# Antibody mutations against the ubiquitin-like domain of zebrafish ubiquitin domain-containing protein 2

An arginine stands on a strand at this binding site, its positive charge beside a hydrophobic patch bordered by polar loops. It belongs to the target, the ubiquitin-like domain of ubiquitin domain-containing protein 2 from Danio rerio.

Target sequence: CQLRLRLSTGRDLRLAVRTSDSVQQMKRRLQTQEGVAATSQRWFFSGRPLTDKMKLEELKISRDYVVQVIVSQPPT

Starting antibody Fv: VH: QVQLVQSGAEVKKPGASVKVSCKASGYNFILSVMNWMRQAPGQGLEWMGWIFIVFRTPTYADKFQGRVTFTLDTSISTAYMELSRLRSDDTAVYYCARDAPYLAGDVLPDIWGQGTLVTVSS VL: DVVMTQSPLSLPVTLGQPASISCRSSQSLVSGNVDTYLHWYLQKPGQSPQLLIYEVSNRFSGVPDRFSGSGSGTDFTLKISRVEAEDVGVYYCMQSTHWPPTFGQGTKLEIK

Structure prediction before any mutation:
């Protein structure tokens, strides 16, 4: 399926994902597609954090809603 | 050197509103999340909500929904919390706090402002 | 909302002795889909809270190794191996495994 994302970089995009994907797996797909390290991604839906072990099929994200992603540098 | 500096203490009457400012320095304000908490005398800390600054999207705790508003002035790296229809049990110290960057996406305030005492009395 | 109950509420300690603070949650903080988000803060007199321990047992940057956290499920503990004068203040646990985030009522540590 297609997941709608709004990135803190100003980009709106769609990401091909599977309903069985974990948030961590979806972060890795975004890394492949956009070149942003998965470890620099914070994912949020409806003002709530989406953590790495959560699975898309369990999140009940509506087709009309956009997942927000803050992309930042990892701590050094 | 990461620092959050809040506006000064306020005395308000029941029914009024208060707006607390929180000026950030020493980190990337735009790519951060700002938490708001309060601490009533003799009580513990209470999370009021947070705002995703780049998206200008606030999320409010249910008990404050309808009375609290989070706003921003990004040109001066400042977040605001406004609480309306004040009552005596809103007397508390109000805190802003940065949410910890780069940690797995839970609520985790790491750097706090100095606090703003709001006293509501007739 | 998840209620976080701390004990003791007041903890007088002799300098150099160990201290232990308990935090119990009204619901399990262990979830198969998320990590255990249980955190500890210290509020020194006249100061705002500062983060000590995140995710049960990880010390935040600059926190001395005499502080340690442990626990699982509903029962969590903060330990100070040897109390120093600078450790005086109120300790809070906080959970963010369940929404909304909630804090314990605090434990005041004093030197006797």
């Amino acid at each position: 399926c297609q997941l709608r994302l709004r990135l803190s970089t100003g980009r709106d995009l769609r990401l091909a994902v599977r309903t069985s994907d974990s948030v961590q797996q979806m972060k890795r797909r975004l890394q492949t597609q956009e070149g942003v390290a998965a470890t620099s991604q914070r994912w949020f839906f409806s003002g709530r954090p989406l953590t790495d072990k959560m699975k898309l099929e369990e999140l009940k994200i509506s087709r009309d809603y956009v997942v927000q992603v803050i992309v930042s540098q990892p701590p050094t | 050197q990461v620092q959050l500096v809040q506006s000064g203490a306020e005395v308000k009457k029941p029914g009024a509103s208060v707006k607390v400012s929180c000026k950030a320095s020493g980190y990337n304000f735009i790519l951060s999340v700002m938490n708001w908490m309060r601490q009533a005398p003799g009580q513990g800390l209470e999370w009021m909500g947070w705002i995703f600054i780049v998206f200008r999207t606030p999320t409010y705790a249910d008990k404050f929904q309808g009375r609290v508003t989070f706003t921003l002035d990004t040109s001066i790296s400042t977040a605001y919390m406004e609480l309306s229809r004040l009552r005596s049990d809103d007397t508390a110290v109000y805190y802003c706090a940065r949410d910890a960057p780069y940690l797995a996406g839970d609520v985790l305030p790491d750097i706090w402002g100095q606090g703003t005492l709001v006293t509501v009395s007739s | 909302d998840v209620v976080m109950t701390q004990s003791p509420l007041s903890l007088p300690v002799t300098l150099g002795q160990p201290a232990s603070i308990s935090c119990r949650s009204s619901q399990s903080l262990v979830s198969g889909n998320v990590d255990t988000y249980l955190h500890w803060y210290l509020q020194k007199p006249g100061q705002s809270p500062q983060l000590l321990i995140y995710e049960v047992s990880n010390r935040f940057s600059g926190v001395p190794d005499r502080f340690s956290g442990s626990g699982s499920g509903t029962d969590f503990t903060l330990k100070i191996s040897r109390v120093e004068a600078e450790d005086v203040g109120v300790y809070y646990c906080m959970q963010s495994t369940h929404w909304p985030p909630t804090f314990g009522q605090g434990t005041k540590l004093e030197i006797k």

Binder residues are marked HC (heavy chain) or LC (light chain), and numbering is sequential along each chain. Whether a mutation helps or hurts binding is a computed prediction, as is every structure, and none has been checked by experiment. Each round is compared with the reference, the best design so far.

## Round 1: HC V33H

HC V33, in CDR-H1, only grazes target R42 and I70. Histidine here ranks far worse. No reliable pose emerges, but the larger ring may simply lack room.

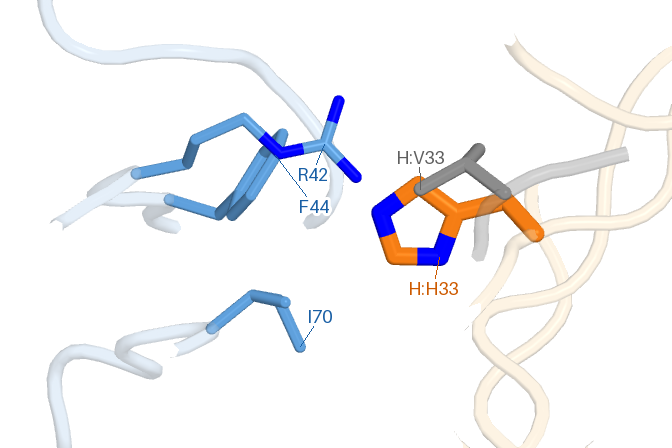
HC V33H near target R42, F44 and I70, with the old side chain gray, the new one orange and target residues blue. Each close-up shows one of several predicted models, with close polar atoms joined by dashes; the text follows the consensus of the predictions, so the two can differ.

## Round 2: HC Y102K

HC Y102, in CDR-H3, rests against target P75. Lysine is predicted to be neutral, so the reference stands. It only brushes target T39, R42, S72 and Q73, suggesting that the contact between ring and proline contributes little.

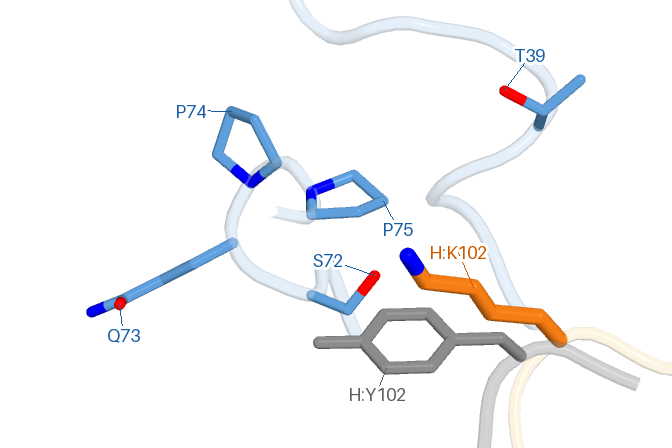
HC Y102K with target T39, S72, Q73, P74 and P75.

## Round 3: HC G105Q

HC G105, also in CDR-H3, makes faint contact with target R42, P49, L50 and T51. Glutamine comes out far ahead in the prediction and joins the reference.

It packs against target T51 and D52 and hydrogen-bonds to the latter's backbone and side chain. Nearby, HC D99 and HC A104 gain contacts with target R42, and HC Y102 with target S40. Replacing a flexible glycine may steady the whole loop, so the gain need not come from glutamine's own hydrogen bonds.

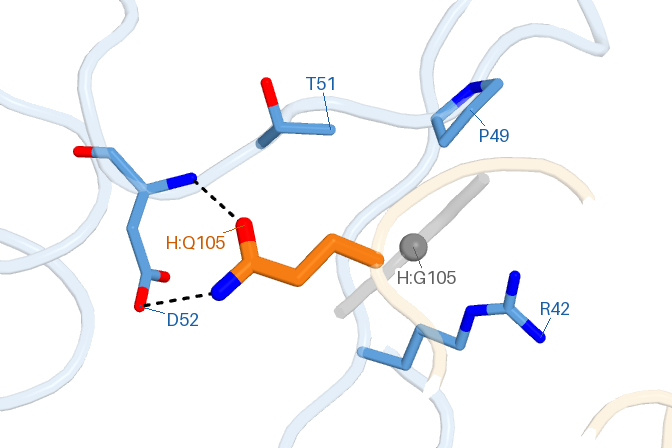
HC G105Q with target R42, P49, T51 and D52.

## Round 4: HC D106S

Next along the loop, HC D106 makes a backbone hydrogen bond to target R42 and lies against target P49. Serine is far superior by the score and is carried forward.

The backbone bond persists, while the packing against target P49 goes, along with some by neighbouring residues. In CDR-H2, HC T57 gains a hydrogen bond to target Q68, and HC T59 settles against target G47. Serine may avoid the cost of stripping water from a carboxylate that has no salt bridge to the target.

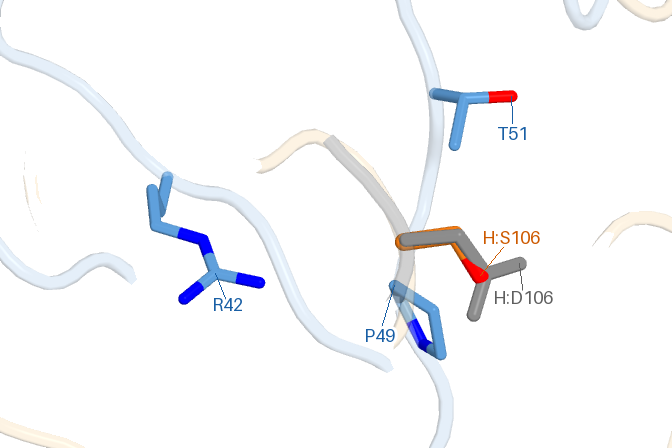
HC D106S with target R42, P49 and T51.

## Round 5: LC G32P

LC G32, in CDR-L1, has no lasting contact with the target. Proline ranks about level and is not kept. It just reaches target K53, while LC N33 stops packing against target K55. This peripheral spot seems to tolerate a stiffer backbone.

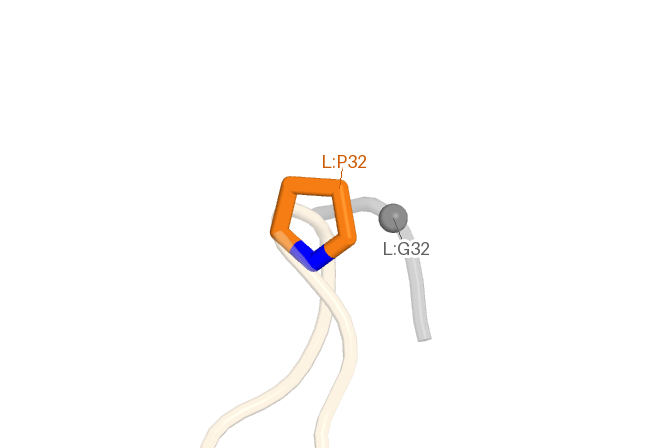
LC G32P, with no target residue near enough to draw.

## Round 6: HC T59L

HC T59 sits against target G47 and hydrogen-bonds to its backbone. Leucine ranks worse. It keeps the packing without the bond, and its longer side chain may fit this loop less well than a compact, beta-branched one.

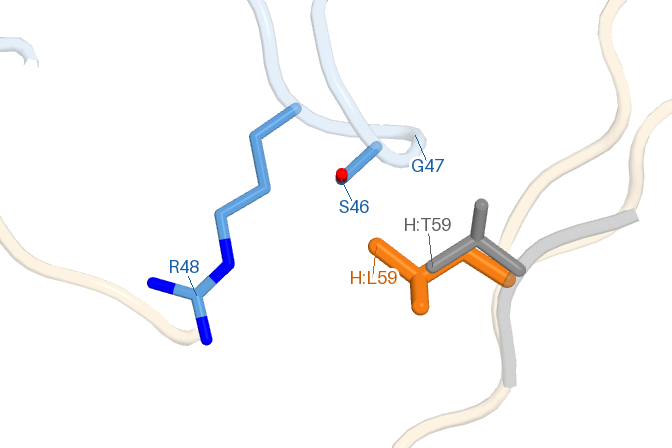
HC T59L with target S46, G47 and R48.

## Round 7: HC V33W

In the current reference, HC V33 lightly contacts target R42, F44 and I70. Tryptophan is predicted to be strongly deleterious.

It packs against target F44, G47 and I70, and new hydrogen bonds appear elsewhere, but those from HC T57 to target Q68 and HC S106 to target R42 disappear. As with histidine, bulk is the likely problem: a large ring can add contacts while displacing its neighbours.

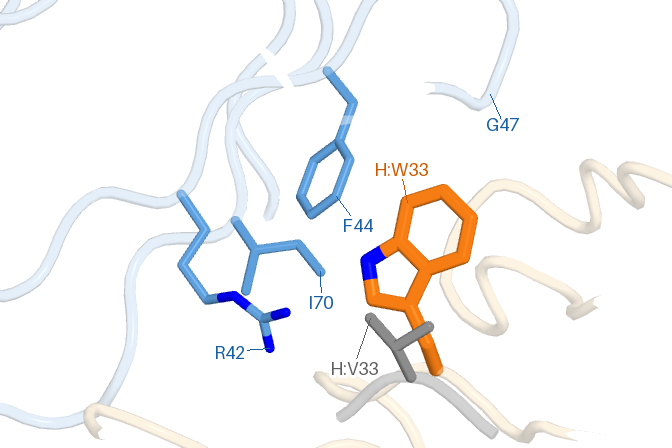
HC V33W with target R42, F44, G47 and I70.

## Round 8: HC D99S

HC D99, in CDR-H3, forms a salt bridge with target R42. Serine falls far behind in the prediction. Its pose is too uncertain to interpret, but losing the negative partner for the arginine is a plausible cause.

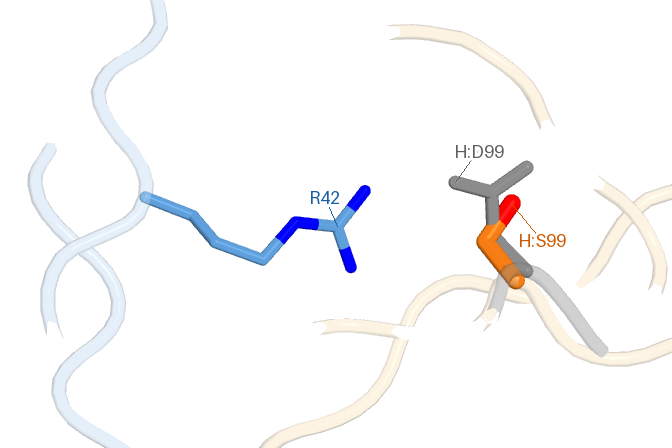
HC D99S with target R42.

## Round 9: HC Y102K

HC Y102 now leans on target P74 and P75. Lysine again ranks about the same, and tyrosine stays. The lysine retains contact with target P74, so its aliphatic stem may be an adequate substitute for the ring.

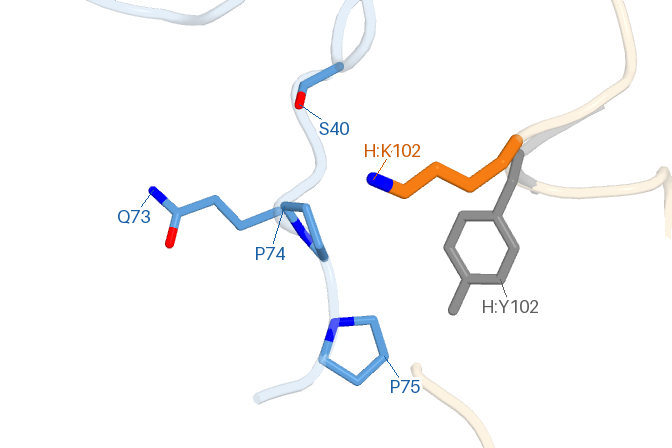
HC Y102K with target S40, Q73, P74 and P75.

## Round 10: HC Q105D

HC Q105 lies against target T51 and D52, hydrogen-bonding to the latter. Aspartate is inferior by the score. It keeps the threonine contact and the backbone bond but brings a negative charge close to target D52, where repulsion probably counts against it. HC S106 also loses its bond to target R42.

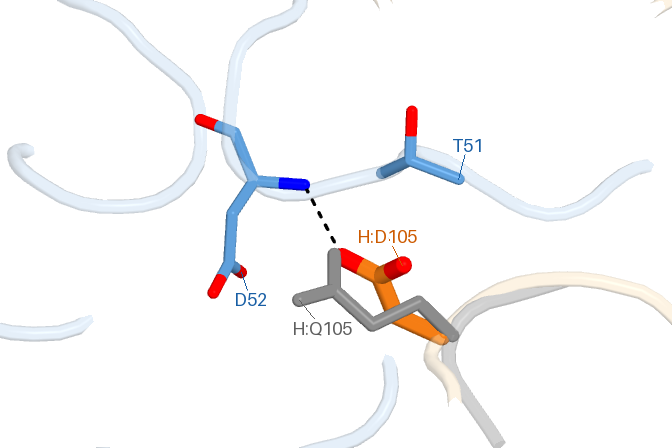
HC Q105D with target T51 and D52.

## Round 11: HC D99E

This mutation lengthens HC D99, the salt-bridge partner of target R42, by one methylene. The variant ranks worse. Glutamate preserves the bridge and adds packing against the arginine, although LC N33 slips away from target K55. The contacts offer no clear explanation, but the extra length may strain the pairing.

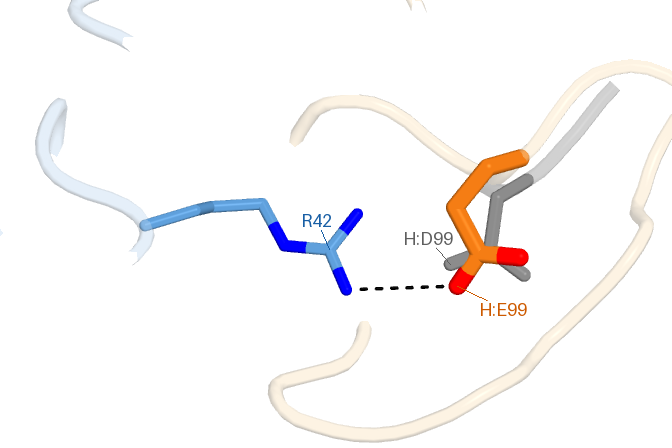
HC D99E with target R42.

## Round 12: LC D35V

LC D35, in CDR-L1, packs against target K53 and forms a salt bridge with it. By the score, valine is far inferior.

It scarcely reaches the lysine, and LC N33 loses both its backbone bond to target M54 and its packing against target K55. The aspartate probably helps position this loop as well as pairing charges.

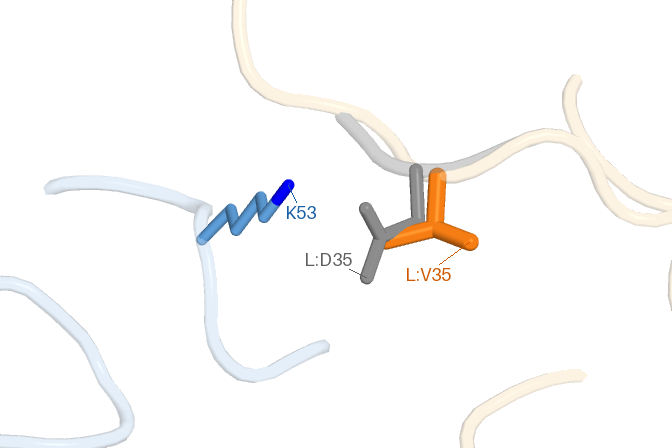
HC and LC residue D35V with target K53.

## Round 13: HC F52I

HC F52, in CDR-H2, covers target F44 and G47. Isoleucine is predicted to be beneficial and enters the reference.

It keeps both contacts and adds target I70. HC L31 now packs against target I70 too, and HC V33 against target F44, although HC T59 and HC A104 give up some contact. The smaller, branched side chain may let the hydrophobic surfaces close together.

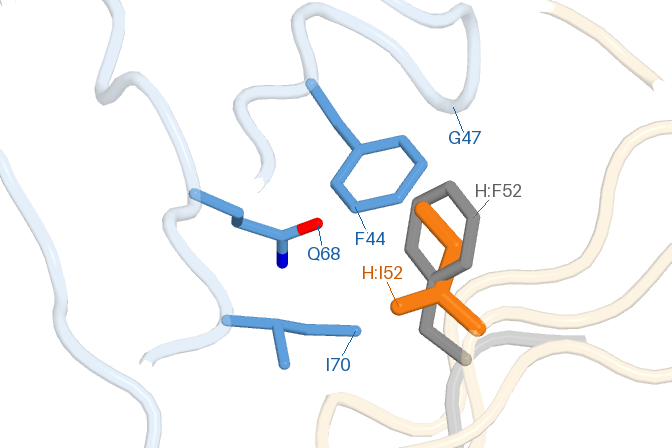
HC F52I with target F44, G47, Q68 and I70.

## Round 14: LC N33D

LC N33 shares a backbone hydrogen bond with target M54, touches target K55 and hydrogen-bonds to target E58. Aspartate comes out level in the prediction and is not adopted.

It holds no steady contact, and the salt bridge from LC D35 to target K53 is lost, while LC V34 gains packing against that lysine. The contacts do not explain this tolerance, which cautions against blaming round 12 on the salt bridge alone.

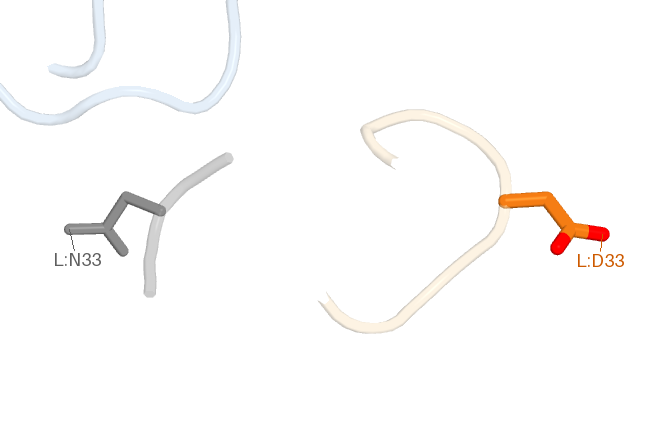
LC N33D, with the old binder laid onto the new pose and no target residue near enough to draw.

## Round 15: HC Q105T

HC Q105 still packs against target T51 and D52, with its hydrogen bonds intact. Threonine is predicted to be neutral, so glutamine remains. The threonine only skims target R42, P49 and T51. Taken together, the variants suggest that having an uncharged side chain here matters more than bonding to target D52.

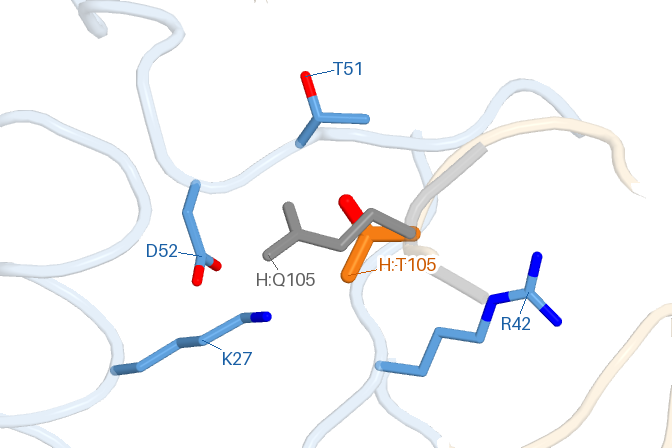
HC Q105T with target K27, R42, T51 and D52.

## Round 16: HC T59V

HC T59 hydrogen-bonds to the backbone of target G47. Valine ranks about the same, leaving the reference unchanged. It trades that bond for packing against the glycine. Since valine and leucine both lack the hydroxyl, shape is the likelier reason for their different outcomes.

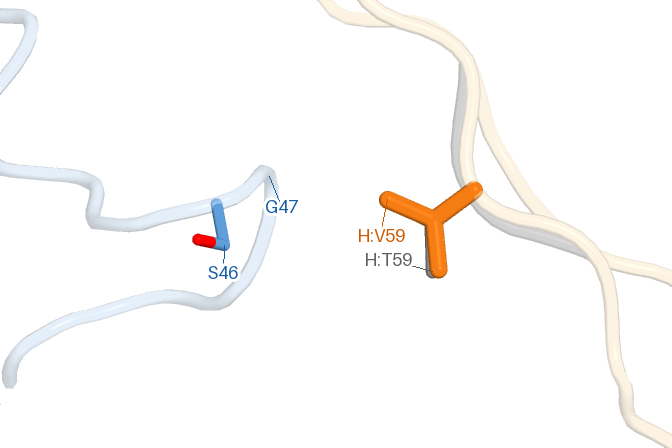
HC T59V with target S46 and G47.

## The final design

The best design carries HC F52I+G105Q+D106S. It ranks far better than the start, and its interface is predicted with confidence.

Final sequence: VH: QVQLVQSGAEVKKPGASVKVSCKASGYNFILSVMNWMRQAPGQGLEWMGWIIIVFRTPTYADKFQGRVTFTLDTSISTAYMELSRLRSDDTAVYYCARDAPYLAQSVLPDIWGQGTLVTVSS VL: DVVMTQSPLSLPVTLGQPASISCRSSQSLVSGNVDTYLHWYLQKPGQSPQLLIYEVSNRFSGVPDRFSGSGSGTDFTLKISRVEAEDVGVYYCMQSTHWPPTFGQGTKLEIK

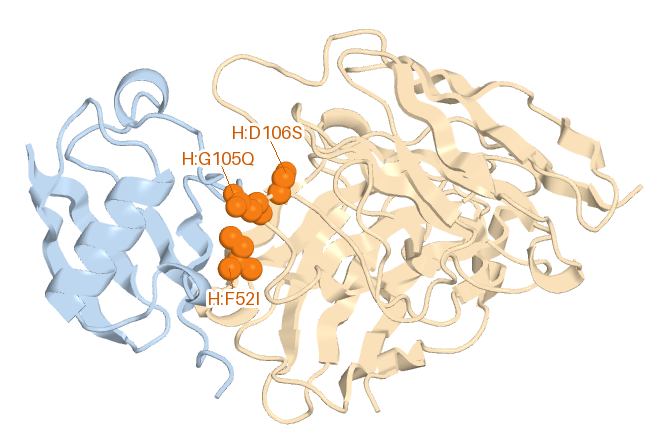
The whole final complex, with the target pale blue, the binder pale orange and side chains that differ from the start as orange spheres.

## What this target wants from a binder

The predictions favor an aspartate at HC 99 facing target R42, over either serine or the longer glutamate. Nearby they prefer uncharged polar residues: serine at HC 106, and glutamine or threonine at HC 105. Aspartate is disfavored at both.

On the hydrophobic patch around target F44 and I70, they favor compact aliphatic side chains, with isoleucine at HC 52 and valine at HC 33, where rings are best avoided. HC 59 suits a small, beta-branched residue. HC W50, HC F55 and LC W99 supply further packing in the model, though no round tests them.

Opposite target K53, aspartate at LC 35 is strongly preferred to valine. HC 102, LC 32 and LC 33 accept the substitutions tried with little change in predicted binding.